Side-chain recognition in a minibinder for glucose 1-dehydrogenase

The starting design was a helical minibinder of 84 residues, modelled with its fifth helix lying among the loops and helices of a bacterial glucose 1-dehydrogenase. All structures here were computed, and every effect on binding is a prediction drawn from them, not a measurement.

Target sequence: MVGALEGQAALITGGASGIGAACAIRFAEEGADVLLADLLPDRAADTVAAVEALGRRAVVVQCDTSTEAANDLAAQACVDELGRLDVVVAAAGISSAEYVSGETTDIGDDRTASFITNQNVEHWEKVLAVNLTGVMMTDRSCARKMIELGNGGSIINIASIMAKFPQPGAGNYCVSKAGVWMLTKVLAQELVQDGIRVNAIGPGFIETPMTAAISGNEELNQWVLSLTPMRRFGQPEEIAKVALFLASDEASYVTGEIIHPDGGWFTE

Starting binder sequence: SLEEDLEELEEINSAFGTLAQIMGEQGHPAAKAYIKAVRQFRKENGDLNSFTKKMDWLRENDPALFWEIVFVLYEVSHGLKPLR

A model of the two together, with the target as the first chain:
Amino acid sequence: MVGALEGQAALITGGASGIGAACAIRFAEEGADVLLADLLPDRAADTVAAVEALGRRAVVVQCDTSTEAANDLAAQACVDELGRLDVVVAAAGISSAEYVSGETTDIGDDRTASFITNQNVEHWEKVLAVNLTGVMMTDRSCARKMIELGNGGSIINIASIMAKFPQPGAGNYCVSKAGVWMLTKVLAQELVQDGIRVNAIGPGFIETPMTAAISGNEELNQWVLSLTPMRRFGQPEEIAKVALFLASDEASYVTGEIIHPDGGWFTE
Amino acid sequence: SLEEDLEELEEINSAFGTLAQIMGEQGHPAAKAYIKAVRQFRKENGDLNSFTKKMDWLRENDPALFWEIVFVLYEVSHGLKPLR
């Protein structure tokens, strides 16, 4: 049986862990070779091993997605090493929180310090540079390469339920993800004639190694799970299945959309 | 200190302590507000130590803080970290 992405190449930012890593593995199960672009490429070893165990190629590049040069190099490396570029998953991102010291105990008393009226502007700029401008630069560099190759493609941006659900104290994050959603819509219309579809995924609560602290405390874990109607974390693989659909010809009439695999969290 | 606050919360209910620790490790400014809210809950409700009832109380009495906590846990679930 030929896989849904047989013979294709996917570039995945944030590909060393979490949703990005799950997408890499799922795409490889369906016949794709993958390029993993990550700020910390050494963390990609397990993902590389999993892709290679499936008989596919995995290439890792260091990529600070907030810079145009790094995105251009990653897109070029995908073509140079894998021969093509068909699918993009833009999954790199950072937290809304500002880390102001080297100690976890140095937390200010002013809860409103992260409100937009009080937030450090440099920190605002850093969050947008990674979570919004960086996504734009990844999409730009990869779309230009796809246009040059002439084979069409699929671009998938990892947004958030926070693209539509506002949260005081996380305005930087919310605005960045709303920006990713609007960017997705604009690019979808601009790239139609090039055969490039552009869509977004807005995940809910997802289980990652970082959730171990939550799952290690039974009462906290049950409370967190109660926040999602399905009463469980989503798995990174469940998000990767949605990304696979959007990457494949099964989604040939889907562009400019956002899908919310969130266990029922966000219903509009 | 935060360490002393964490020991206090852990003694009340380990879920309180664990949540405060998670928020503190993320560097989130709401961590101290959360600790203060646990103390207020005890002041108003005596020795009720149920984590779920505390979060219900918080949703009723400071919904902004409640949702800030939910968002911190959302970021943790995605492996998101502050830029250093």

From the fifth helix, binder F71 and Y74 reached target Y173 and its neighbours, while binder F66, V70 and L73 gathered around target W223. The second and fourth helices met the target's stretch from A213 to W223, and binder D62 and E68 formed salt bridges with target R111. This design was the first running best.

The mutant M55L, in the fourth helix, was predicted to bind worse. Leucine rested against target W223 as methionine had, but binder W67 lost target W265 and binder V70 lost target F205. The flexible methionine may have fitted the tryptophan better than a branched side chain could.

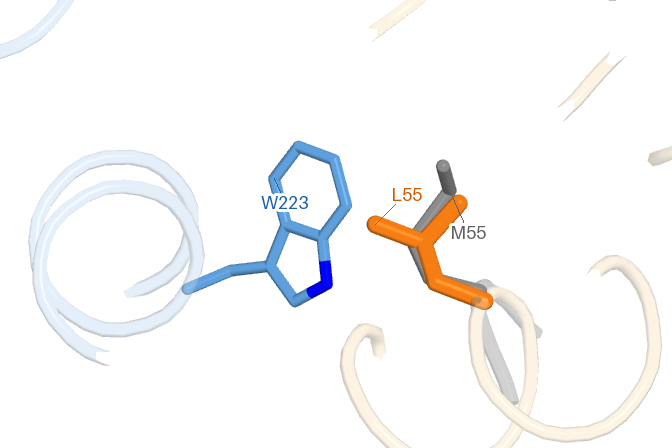
M55L beside target W223, with the old side chain gray, the new one orange and target residues blue. Each close-up shows one of several predicted models, with close polar atoms joined by dashes; a bond that most other predictions lack is treated as absent in the text.

With F51N/V70A, predicted affinity decreased. In the fourth helix, binder F51 had covered target E219, L220 and W223, whereas asparagine reached only E219. Alanine at binder position 70 merely grazed target F205, W223 and L227, where valine had been well seated. Both mutations removed nonpolar surface, and either could have caused the loss.

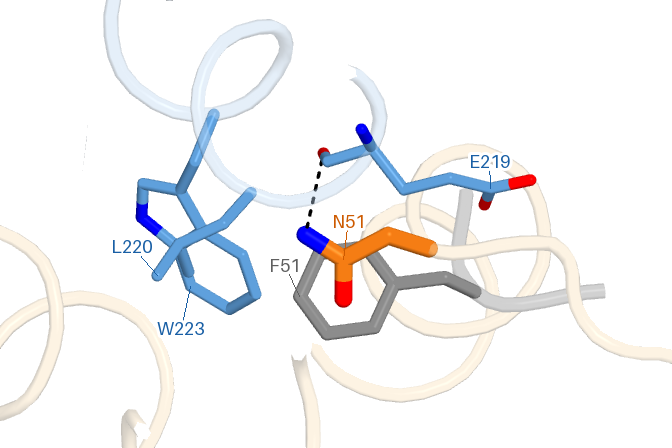
F51N with target E219, L220 and W223.

For E3D/I22N, computed binding went down sharply. Binder E3, in the first helix, had only brushed target T105, so aspartate had little contact to lose. Binder I22, in the second helix, had leaned on target A213, which asparagine scarcely reached. A polar amide at this nonpolar contact was the likelier cause, although the mutations were not separated.

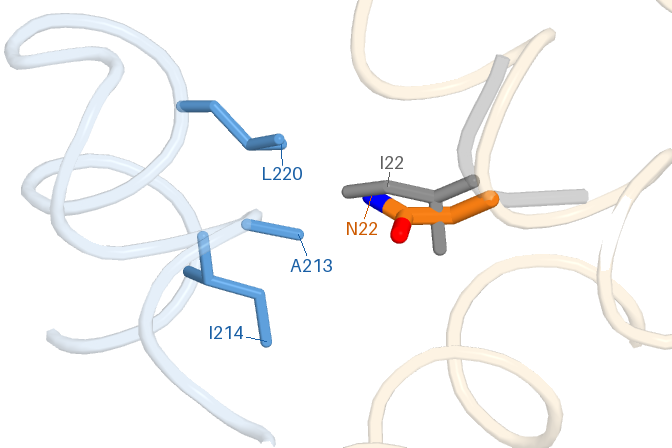
I22N near target A213, I214 and L220.

W67Y left predicted affinity about the same and was not kept. This fifth-helix tryptophan had lain against target F165 and W265. Tyrosine gave up both contacts but made a hydrogen bond through its backbone to target Q167, while binder L73 gained target V224. The gains and losses may have balanced.

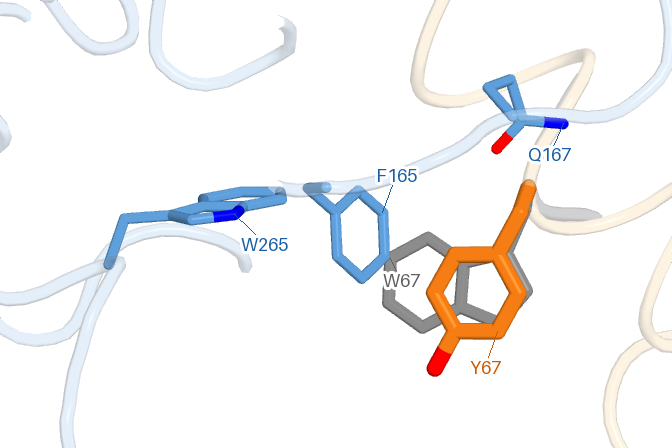
W67Y among target F165, Q167 and W265.

L65Q, also in the fifth helix, made little difference to the modelled interaction, and the start remained the running best. Leucine had sat against target R111, which glutamine only skimmed. That contact seemed dispensable, perhaps because binder D62 and E68 still held the arginine.

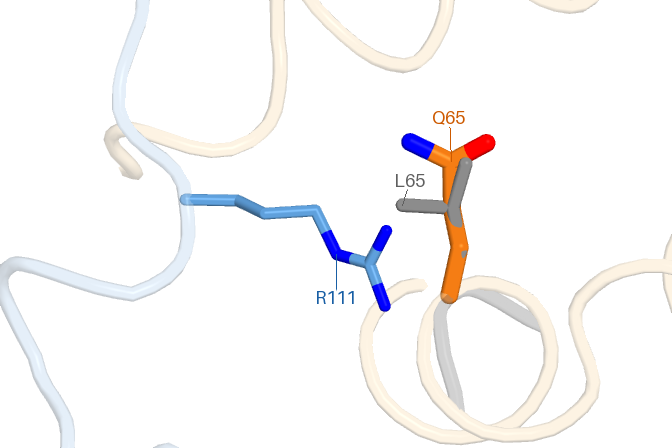
L65Q next to target R111.

The mutant E68Q/H78Q was predicted to bind better and became the running best. At binder position 68, the salt bridge with target R111 gave way to a hydrogen bond to its backbone. At the end of the same helix, binder Q78 preserved histidine's hydrogen bond to the backbone of target G204 but shed its packing against target P203 and I206. Neutral, flexible amides may have suited these backbone partners, though neither mutation could be credited alone.

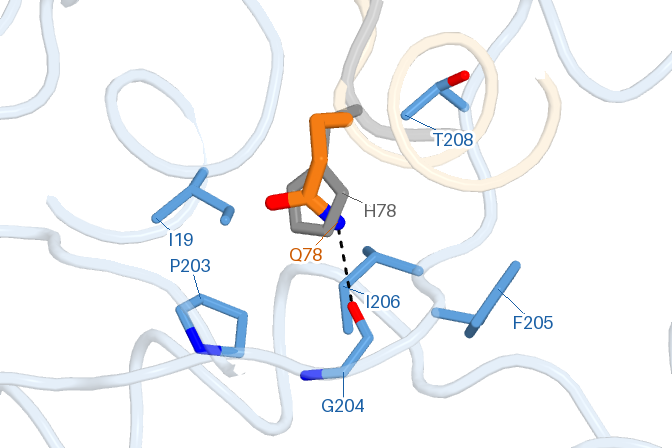
H78Q with the target's P203 to I206 segment and T208.

Predicted affinity decreased greatly with L19N/Q78S. Binder L19, in the second helix, had touched target L220, and binder Q78 had bonded to the backbone of target G204. The mutant could not be placed reliably, so its contacts were unknown. Asparagine may have been too polar for the first site, or serine too short for the second.

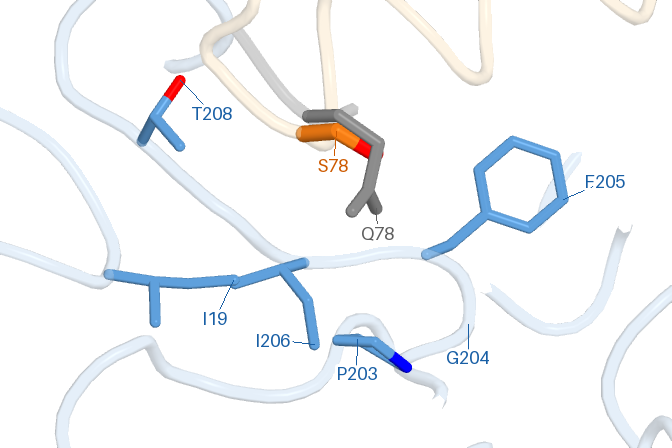
Q78S with target P203, G204, F205 and I206.

T52M/V70F weakened the modelled interaction. Methionine in the fourth helix settled on target W223, which threonine had hardly met. Binder V70 had touched only target L227 in the running best, and phenylalanine added target F205, W223, V224 and W265. However, binder T18 lost its hydrogen bond to target N217, and binder I22 left target A213. The added bulk may have gained local contact by displacing the second helix.

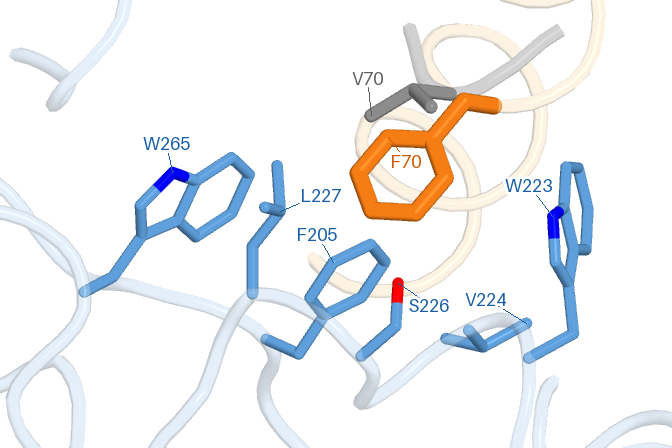
V70F among target F205, W223, V224, L227 and W265.

Computed binding went down for Y74M/P82H. Binder Y74 had hydrogen-bonded to target S160 and the backbone of P203, with its ring against target Y173. Methionine kept some nonpolar contacts but lost these, having neither hydroxyl nor ring. In the binder's tail, P82 had met target S95, A97, Y99 and V100, and histidine retained only Y99. Either loss could have mattered.

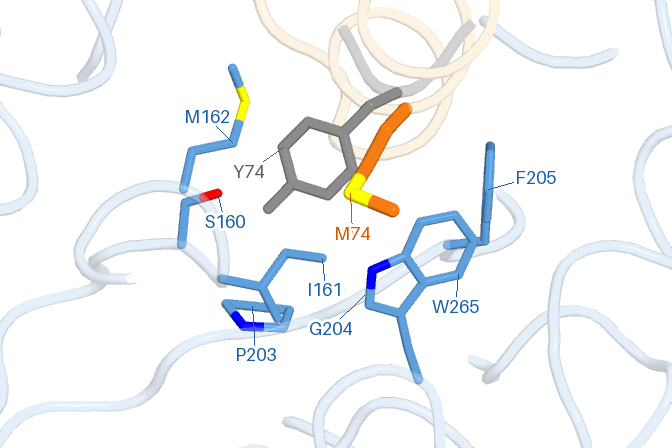
Y74M with target S160, I161, P203, G204 and F205.

The mutant T18Y/W67M was predicted to bind worse than the running best. Tyrosine at binder position 18 lay against target G216 and N217, without threonine's hydrogen bond to N217 or its contact with target L220. Methionine at binder position 67 touched target P168 in place of F165. The lost hydrogen bond, the lost aromatic pairing or both may have been responsible.

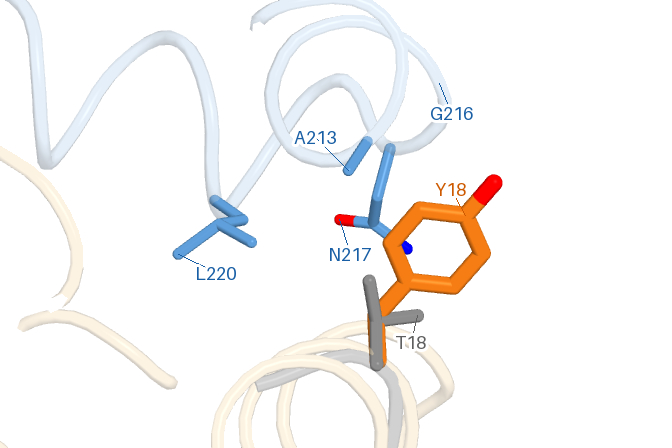
T18Y near target G216, N217 and L220.

With H28S, the modelled interaction got stronger, and the mutation was carried forward. Histidine in this binder loop had rested on target A97, whereas serine only grazed target I107. No contacts were gained elsewhere and some hydrogen bonds disappeared, so the contacts did not explain the improvement. The smaller residue may have relieved crowding.

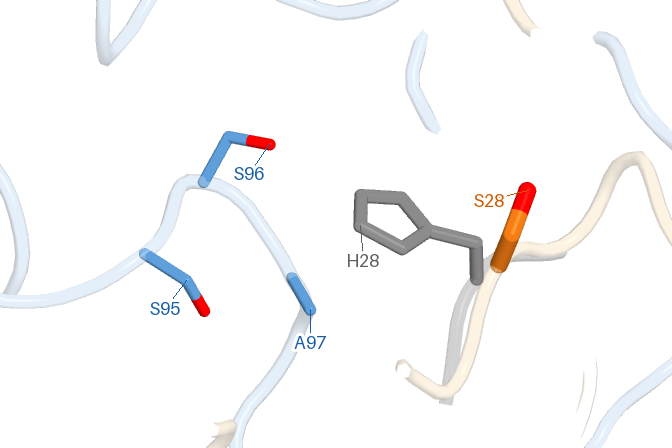
H28S beside target S95, S96 and A97.

V76A, in the fifth helix, decreased predicted affinity. Alanine kept the backbone hydrogen bond to target T208 but lost valine's contacts with target M210, T211 and I214. As a single mutation, it suggested that this patch needed more nonpolar bulk than a methyl group supplied.

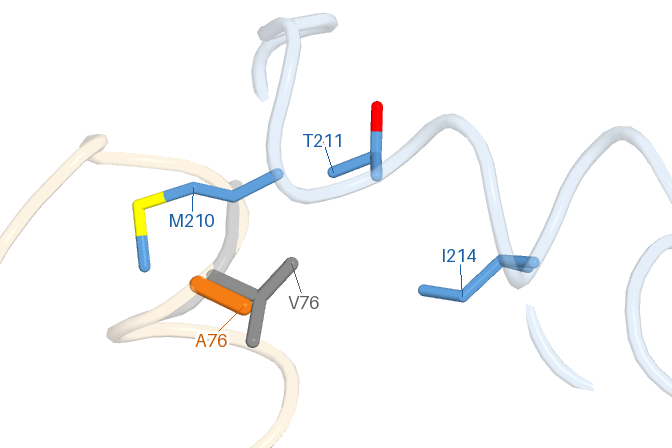
V76A facing target M210, T211 and I214.

The mutant I22S/L73K was predicted to bind far worse. Binder I22 had covered target A213 and I214, and binder L73 had nestled among target I214, W223 and V224. No trustworthy arrangement emerged for the mutant. A small polar residue and a charged one probably suited this hydrophobic surface poorly.

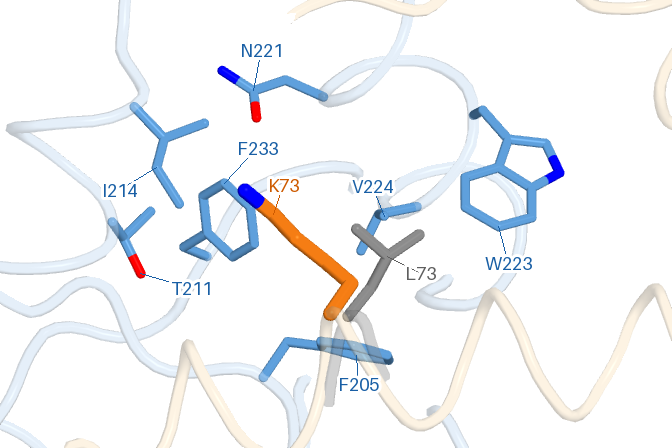
L73K with target F205, I214, W223, V224 and F233.

For L73K/R84K, computed binding went down steeply. The binder's terminal R84 had lain against target Y99, but the mutant's placement was too uncertain for new contacts to be read. Binder I22 was intact this time and R84K conserved the charge, so suspicion fell on the shared L73K, which would have pushed a charge against target I214, W223 and V224. That mutation was never tested alone.

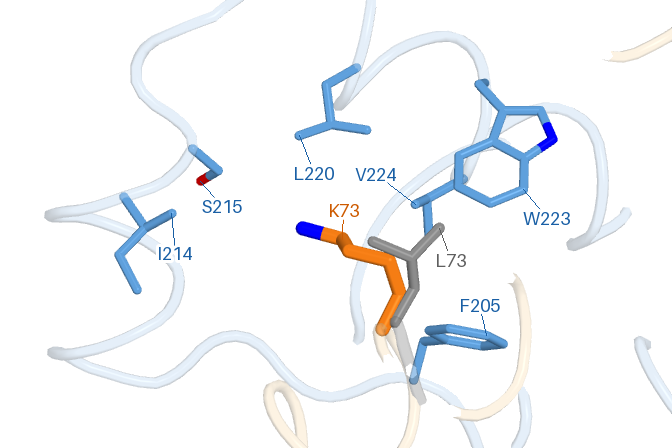
L73K with target I214, L220, W223 and V224.

Predicted affinity increased with L48Q/K54L, which became the running best. Neither binder position 48, in a loop, nor 54, in the fourth helix, made lasting contact with the target before or after. Elsewhere, binder P29 gained a backbone-to-backbone hydrogen bond with target R111, and binder L2 and A31 reached target I107. Any benefit was presumably indirect, perhaps through the binder's own packing.

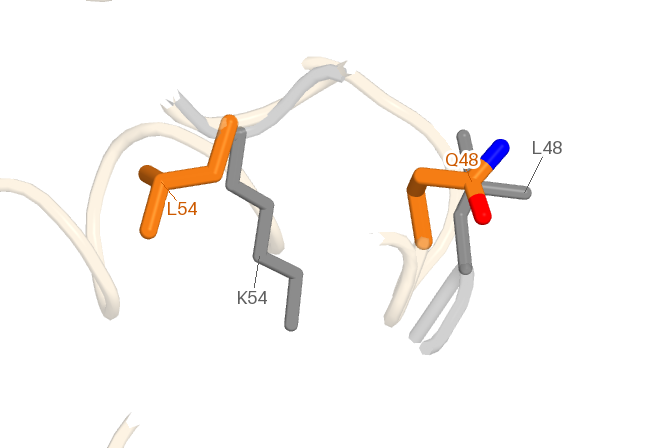
L48Q/K54L, with no target residue near enough to be drawn.

The best design overall carried H28S/L48Q/K54L/E68Q/H78Q. It was predicted to bind far better than the start, and its interface was modelled with confidence.

Final binder sequence: SLEEDLEELEEINSAFGTLAQIMGEQGSPAAKAYIKAVRQFRKENGDQNSFTKLMDWLRENDPALFWQIVFVLYEVSQGLKPLR

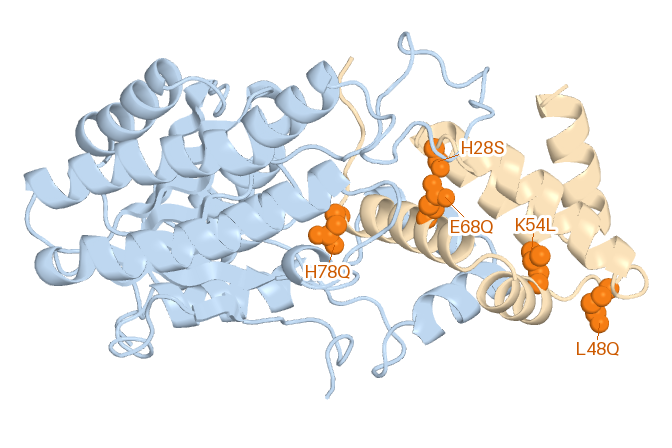
The final complex, with the target pale blue, the binder pale orange and side chains that differ from the start as orange spheres.

The predictions favored a binder that met the target's surface from M210 to L227 with well-sized nonpolar side chains: I22, F51, M55, V70, L73 and V76. Single mutations supported methionine at 55 and valine at 76, while the evidence for the others came from pairs. Binder F71 and Y74 supplied aromatic rings near target Y173, and position 67 accepted tryptophan or tyrosine.

The favored polar side chains included binder T18 for target N217, the hydroxyl of binder Y74 for target S160, and glutamines at binder positions 68 and 78 for target R111 and G204. At the margin of the interface and beyond, the models preferred binder S28, and Q48 together with L54. They argued against shrinking binder V76, against the paired changes that shrank or enlarged V70, and most strongly against combinations that put polar or charged residues at binder positions 19, 22 or 73.